A helical minibinder against a bacterial cold-shock domain protein

The binder covers a β-sheet face of the target, a bacterial protein containing a cold-shock domain (CSD). Aromatic side chains lie exposed across this face, with charged residues around them and a pair of arginines in an adjoining loop.

Target sequence: MAKMTGTVKWFSARRGYGFISDETEKDYFVHFSEIQTEGFRTLKPGQQVTFEAAEDEQGRELAKEVYPEDAVAEEEELGTSEAGL

Starting binder sequence: SMSLGEIMDELLDQALPVAKKDPSKVKEFVKEFLERNGLASGKDKERFINNVYNMVMIYIERELEKEKKEQQ

Structure prediction before any mutation:
């Protein structure tokens, strides 16, 4: 599982979807449920994130475990302790 | 003026009925939609179209699964 850095291109709160570009300009689809924040889910164009690159069965690029850079950069994974949405 | 996010919302609204009628038409619909909105030009046109099409299909698949669960 590869950890990557990317930048949010856009995100629709209405739809709960968006996409993130990595440093090679490759795009990854992100569903809001993959966003790892404790509060209200907010992504803005230009926001830096880290994420795990994944592919579905058709080879489509997905972003999982998306962490906004200014939210949770450094503590170890504690697992979710009932803090999810 | 429309942002990329607004364009994507509109595309998703229109693509779902296209997929329900004939899924093989979705990619060409996405291509034409993006070209009409001035987003599919330049050197990376085909790569951008393919990326958007893939995102549209992921959305459609999730929406169709939701409809099946509502019937059960």
């Amino acid at each position: 599982m590869a950890k990557m850095t990317g930048t949010v291109k856009w995100f629709s709160a209405r739809r709960g979807y968006g996409f993130i570009s990595d440093e090679t300009e490759k795009d990854y689809f992100v569903h809001f449920s993959e966003i790892q924040t404790e509060g209200f889910r907010t992504l803005k164009p230009g926001q830096q994130v880290t994420f795990e690159a994944a592919e579905d069965e058709q080879g489509r690029e997905l972003a999982k475990e998306v962490y906004p850079e200014d939210a949770v950069a450094e503590e170890e994974e504690l697992g979710t302790s009932e803090a999810g949405l | 003026s429309m942002s990329l996010g607004e364009i994507m919302d509109e595309l998703l609204d229109q693509a779902l009925p296209v997929a329900k009628k004939d899924p093989s038409k979705v990619k060409e619909f996405v291509k034409e939609f993006l070209e009409r909105n001035g987003l599919a030009s330049g050197k990376d046109k085909e790569r951008f179209i393919n990326n958007v099409y893939n995102m549209v299909m992921i959305y459609i698949e999730r929406e169709l699964e939701k409809e099946k669960k509502e019937q059960q």

The 72-residue binder meets this surface with its first and third helices. Helix 1 lies against the target's Trp10, Ser12, Arg14 and Arg15, while helix 3 runs from its Asp27 across Phe19 and Phe29 to His31 and Arg60. All structures and binding effects here are computed, with no experimental measurement behind them. Each candidate carries mutations in the binder and is compared with the parent, the best design up to that point.

1. Glycine in place of Met55 and phenylalanine in place of Tyr59, both in helix 3, give a candidate that is favored by the calculation. Met55 rested on the target's Phe19 and Phe29, whereas glycine only grazes these rings and Tyr17. Phe59 still lies against the target's Arg15 and Tyr17 but lacks the hydroxyl that hydrogen-bonded to Arg15. The binder's Asp9 also loses its salt bridge to that arginine and gains packing against the target's Arg14. Removing bulk may let the helix settle onto the aromatic face, although the two effects cannot be separated. This candidate becomes the parent.

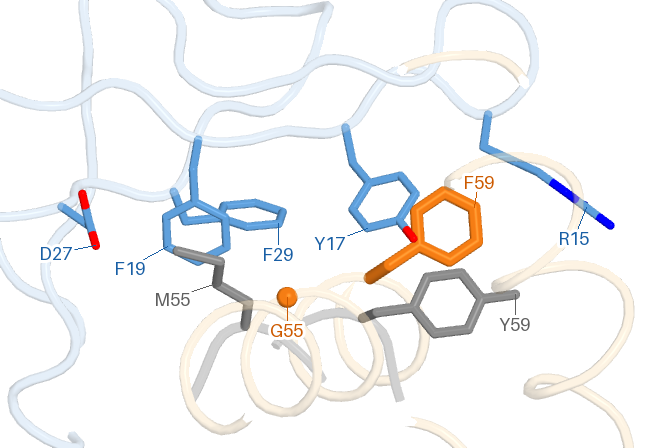
Glycine in place of Met55 and phenylalanine in place of Tyr59 near the target's Arg15, Tyr17, Phe19 and Phe29, with old side chains gray, new ones orange and target residues blue. The close-ups each come from a single predicted structure, whose polar contacts are dashed; some don't hold up in repeat predictions, and the text doesn't count them.

2. Alanine in place of Glu70 ranks about the same. Neither side chain makes a lasting contact with the target from this position near the end of helix 3, which probably explains the indifference. The parent is kept.

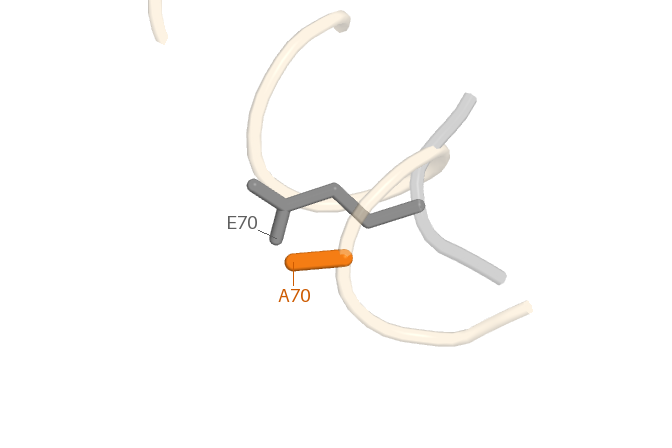
Alanine in place of Glu70, with no target residue close enough to be drawn.

3. With tryptophan in place of Gly5 and threonine in place of Asn51, the candidate is inferior by the score and is dropped. Gly5, in helix 1, just reaches the target's Phe11 and Ser12. Asn51, in helix 3, lies against the target's Phe19 and hydrogen-bonds to its Asp27. The mutant cannot be placed reliably on the target. An indole may not fit where glycine sat, or the shorter threonine may fail to reach Asp27.

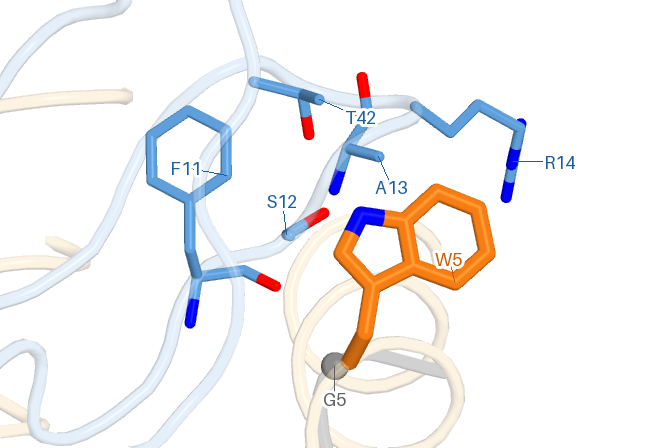
Tryptophan in place of Gly5, laid onto the parent's pose, near the target's Phe11, Ser12 and Arg14.

4. Glutamine in place of Leu4, together with histidine in place of Arg62, ranks worse, so the parent stands. Leu4 covers part of the target's Trp10, and Arg62 lies against its His31. The new complex is too uncertain for contacts to be assigned. A polar amide is plausibly a poorer cover for an indole, and histidine lacks arginine's reach, but either could be responsible.

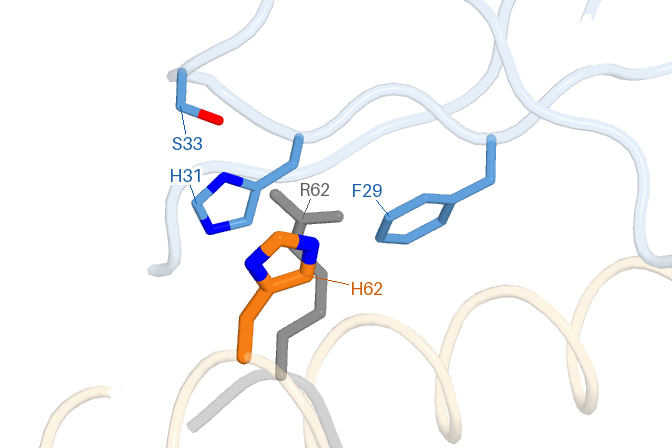
Histidine in place of Arg62, beside the target's Phe29, His31 and Ser33.

5. Tyrosine in place of Arg62 is disfavored by the calculation and is not retained. The ring packs against the target's Tyr17, and the contact that arginine made with His31 disappears. In helix 1, the binder's Asp9 loses its salt bridge to the target's Arg14. The His31 edge of the site seems to suit a long, flexible, basic side chain better than a ring.

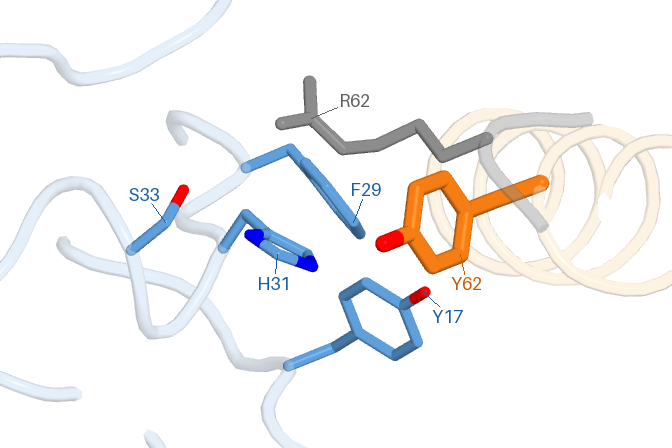
Tyrosine in place of Arg62, with the target's Tyr17, Phe29, His31 and Ser33.

6. Lysine in place of Leu12 ranks far worse, and the parent remains. From helix 1, leucine fits against the target's Arg15 and Tyr17, while the lysine variant finds no dependable binding arrangement. The likely cost is the exchange of a branched hydrophobic contact for a positive charge next to an arginine.

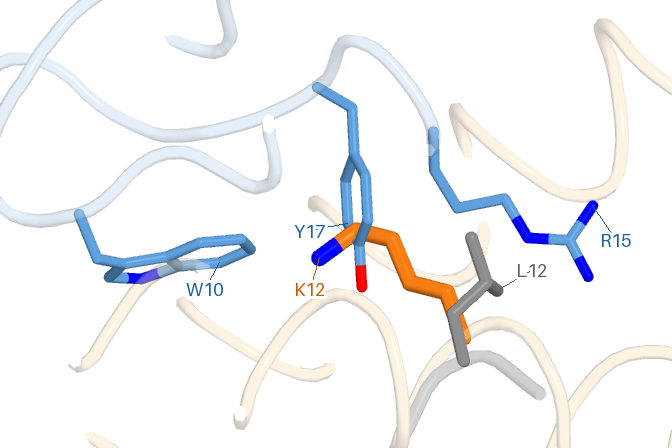
Lysine in place of Leu12, laid onto the parent's pose, near the target's Trp10, Arg15 and Tyr17.

7. The candidate with alanine in place of Glu61 is inferior by the score and is set aside. Glu61 forms a salt bridge from helix 3 to the target's Arg60, which a methyl group cannot do, and the modelled docking becomes uncertain. Since this is the only mutation, the ion pair probably helps hold this end of the interface.

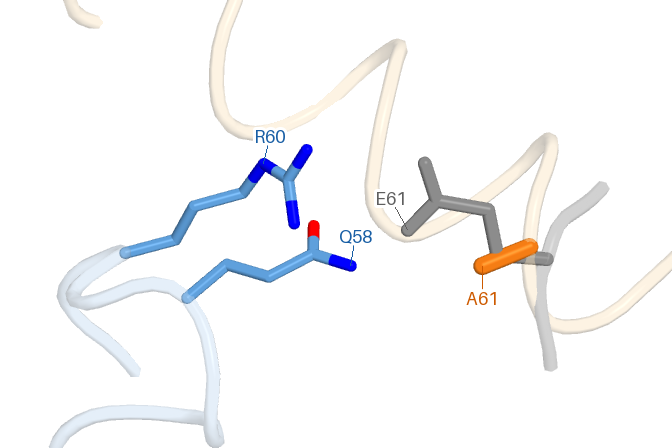
Alanine in place of Glu61, near the target's Gln58 and Arg60.

8. Methionine in place of Leu4 and phenylalanine in place of Glu61 are together strongly disfavored by the calculation, and neither is kept. The mutations alter the contact with the target's Trp10 and remove the acidic partner of its Arg60, and no clear pose emerges. The result agrees with a need for negative charge at binder position 61, though methionine may add to the loss.

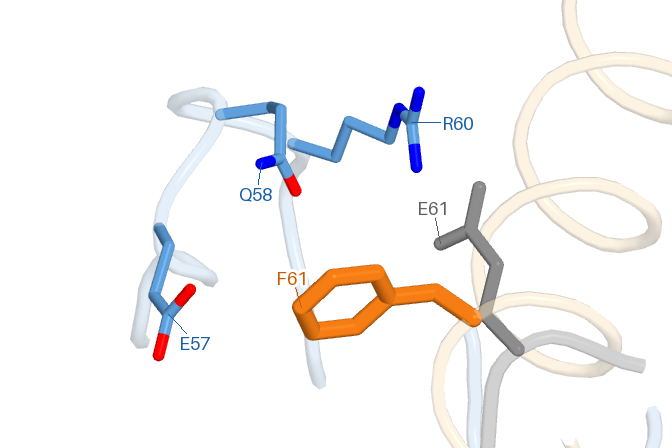
Phenylalanine in place of Glu61, near the target's Glu57, Gln58 and Arg60.

9. Tyrosine in place of Phe48 with phenylalanine in place of Met57 ranks worse and is discarded. In the parent's helix 3, Phe48 leans on the target's Lys9 and Met57 only brushes its Arg60. The mutant's placement is unresolved, and these modest contacts do not explain the decline.

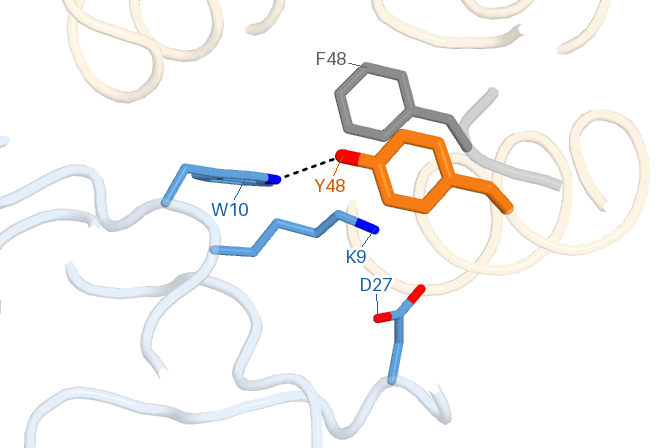
Tyrosine in place of Phe48, with the target's Lys9, Trp10 and Asp27.

10. Tyrosine in place of Val52 and valine in place of Gly55 are jointly disfavored by the calculation, leaving the parent unchanged. Val52 has slight contact with the target's Trp10, as Gly55 does with Tyr17, Phe19 and Phe29. Both replacements are larger, and the complex is no longer well defined. Crowding against the aromatic face is a reasonable guess, and valine is also a weak helix former.

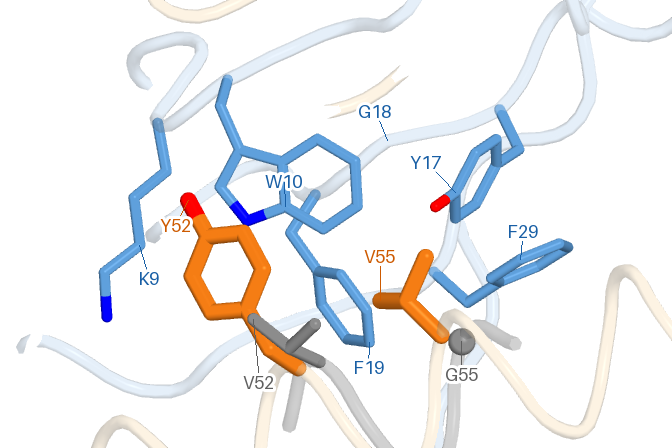
Tyrosine in place of Val52 and valine in place of Gly55, laid onto the parent's pose, near the target's Trp10, Tyr17, Phe19 and Phe29.

11. Aspartate in place of Asn54 plus tryptophan in place of Met57 is markedly inferior by the score and goes no further. Both original residues skim the target's Arg60 from helix 3. An acid and an indole might each pair with arginine, yet the model gives no trustworthy complex. The light contacts lost do not account for so large a drop.

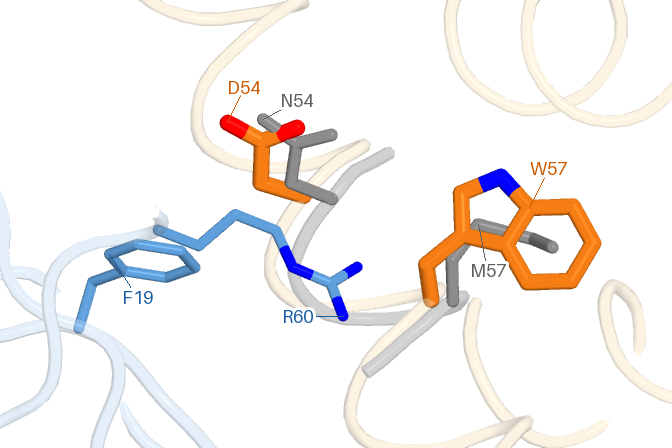
Aspartate in place of Asn54 and tryptophan in place of Met57, laid onto the parent's pose, near the target's Phe19 and Arg60.

12. Isoleucine in place of Val18 ranks better, and this candidate becomes the parent. Neither residue has a persistent contact with the target from this site in helix 1, so the interface offers no explanation. The extra carbon may improve packing within the binder.

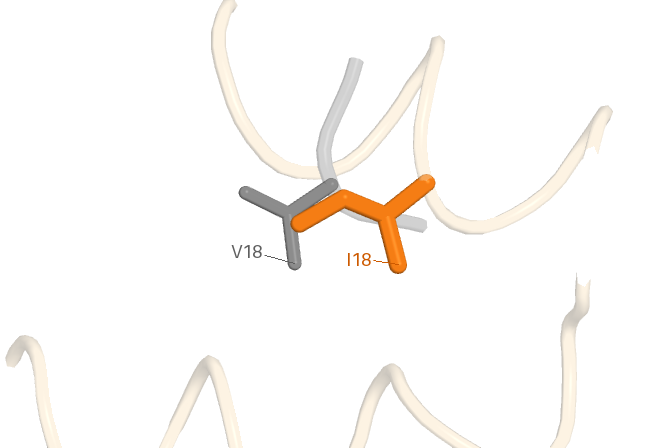
Isoleucine in place of Val18, with no target residue near enough to be shown.

13. With glutamate in place of Pro17 and methionine in place of Gly55, the candidate ranks far worse and is dropped. Pro17, in helix 1, has no regular contact with the target. Methionine restores bulk opposite the target's Phe19 and Phe29, and the binding geometry becomes uncertain. This fits a preference for glycine, but the starting design docked with Met55, and removing proline could itself reshape helix 1.

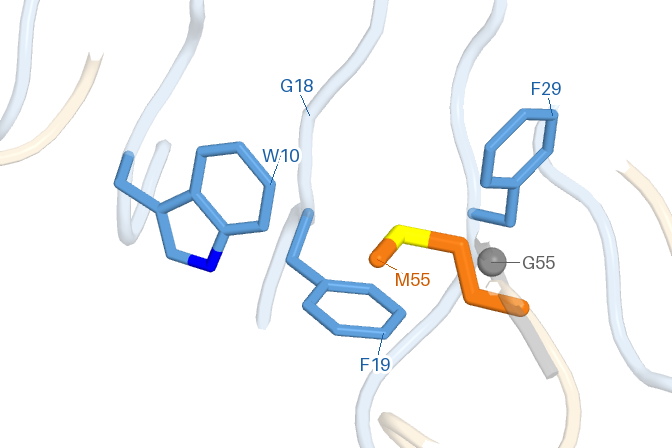
Methionine in place of Gly55, facing the target's Trp10, Phe19 and Phe29.

14. Glutamate in place of Asp9 with methionine in place of Leu12 is heavily disfavored by the calculation, so the parent stays. Asp9 hydrogen-bonds to the target's Ser12 and forms a salt bridge with its Arg14, while Leu12 nestles against Arg15 and Tyr17. No reliable pose is found. Both mutations keep the chemical class but lengthen the side chain, which suggests that shape matters at one or both positions.

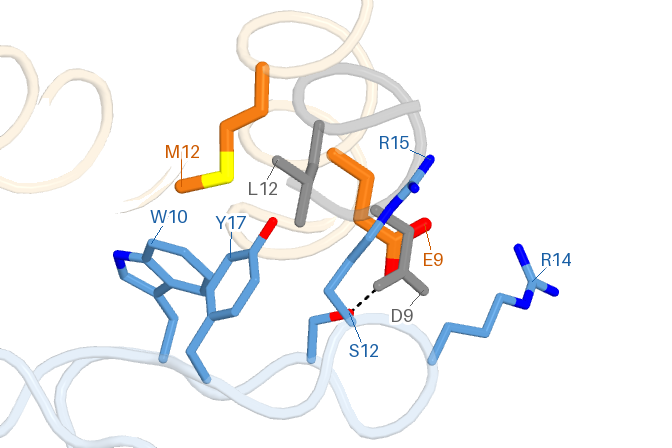
Glutamate in place of Asp9 and methionine in place of Leu12, near the target's Ser12, Arg14, Arg15 and Tyr17.

15. Phenylalanine in place of Arg47, combined with glutamate in place of Arg62, is far inferior by the score and is not kept. Arg47 lightly meets the target's Glu25, and Arg62 now both packs against and hydrogen-bonds to its His31. The mutant has no settled position on the target. Helix 3 loses a basic partner at each edge of the site, and either loss could matter.

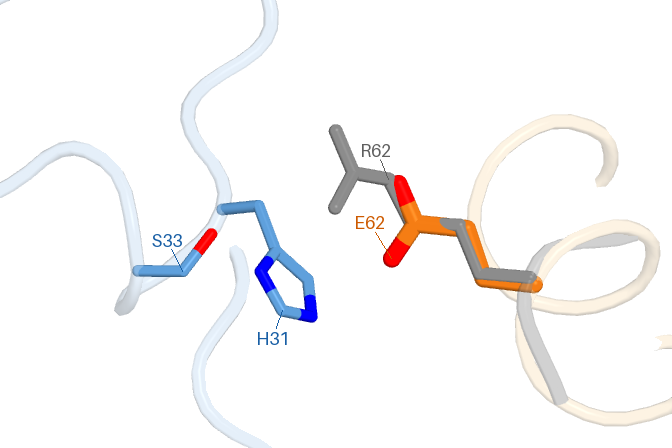
Glutamate in place of Arg62, laid onto the parent's pose, near the target's His31 and Ser33.

16. Glutamate in place of Leu16 and aspartate in place of Asn51 together rank far better. In helix 1, leucine hardly reached the target's Arg15, whereas Glu16 forms a salt bridge with it. Asp51 keeps the packing against the target's Phe19 and Asp27, gives up the hydrogen bond to Asp27, and gains a salt bridge to Lys9. The binder's Arg47 now pairs with Asp27 as well. The new ion pairs appear to outweigh the like charges brought together, binder Asp51 near target Asp27 and binder Arg47 near target Lys9. Neither mutation is tested alone, and both pass into the new parent.

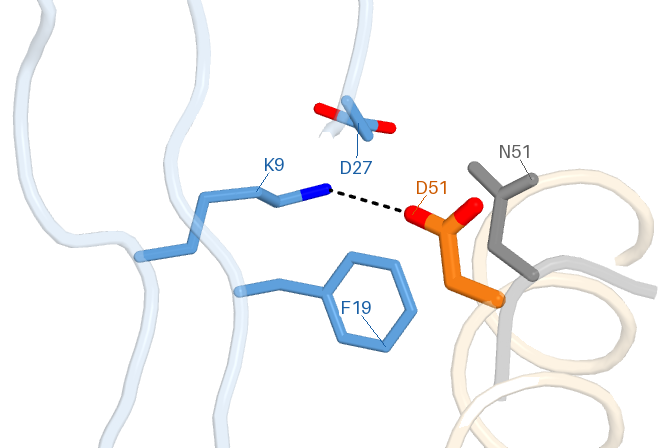
Aspartate in place of Asn51, among the target's Lys9, Phe19 and Asp27.

17. Glutamate in place of Asp9, this time alone, is strongly disfavored by the calculation and is not adopted. Glutamate keeps the hydrogen bond to the target's Ser12 and the salt bridge to Arg14, but loses aspartate's hydrogen bond to the backbone of Arg15. In helix 3, Arg47 parts from the target's Asp27 and Lys9, and Arg62 loses a hydrogen bond to its Ser33. One extra methylene seems to spoil the fit to the loop and shift the binder more widely.

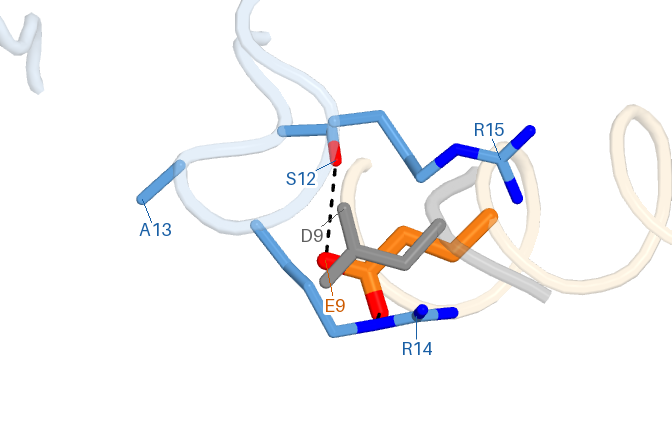
Glutamate in place of Asp9, beside the target's Ser12, Arg14 and Arg15.

The best design overall is candidate 16, which carries Glu16, Ile18, Asp51, Gly55 and Phe59. It ranks far better than the starting binder, and its interface is predicted with confidence.

Final binder sequence: SMSLGEIMDELLDQAEPIAKKDPSKVKEFVKEFLERNGLASGKDKERFINDVYNGVMIFIERELEKEKKEQQ

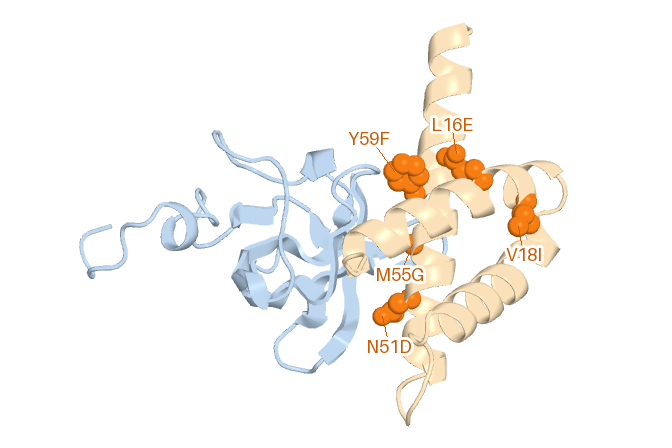
The final complex, with the target pale blue, the binder pale orange and the side chains that differ from the start as orange spheres.

Against this target, the predictions favor a compact nonpolar center bordered by matched charges. On helix 1, they favor acids facing the target's Arg14 and Arg15: the short Asp9, which also bonds to Ser12 and the loop backbone, along with Asp13 and Glu16. The binder's Leu4 and Met8 cover the target's Trp10, and Leu12 supplies hydrophobic packing against Arg15 and Tyr17. Away from the interface, isoleucine is preferred to valine at binder position 18.

On helix 3, the favored arrangement puts Gly55 over the target's aromatic rings, Ile58 against its Phe29, Arg60 and Leu62, and Phe59 against its Arg15, Tyr17 and His31. Around these, the binder's Asp51 pairs with the target's Lys9, Arg47 with Glu25 and Asp27, Glu61 with Arg60, and Arg62 with His31 and Ser33.

Single mutations argue against a longer acid at binder position 9, lysine at 12, loss of the acid at 61 and tyrosine at 62. Added bulk at positions 5, 52, 55 and 57 is also disfavored by the predictions, though that evidence comes only from paired mutations.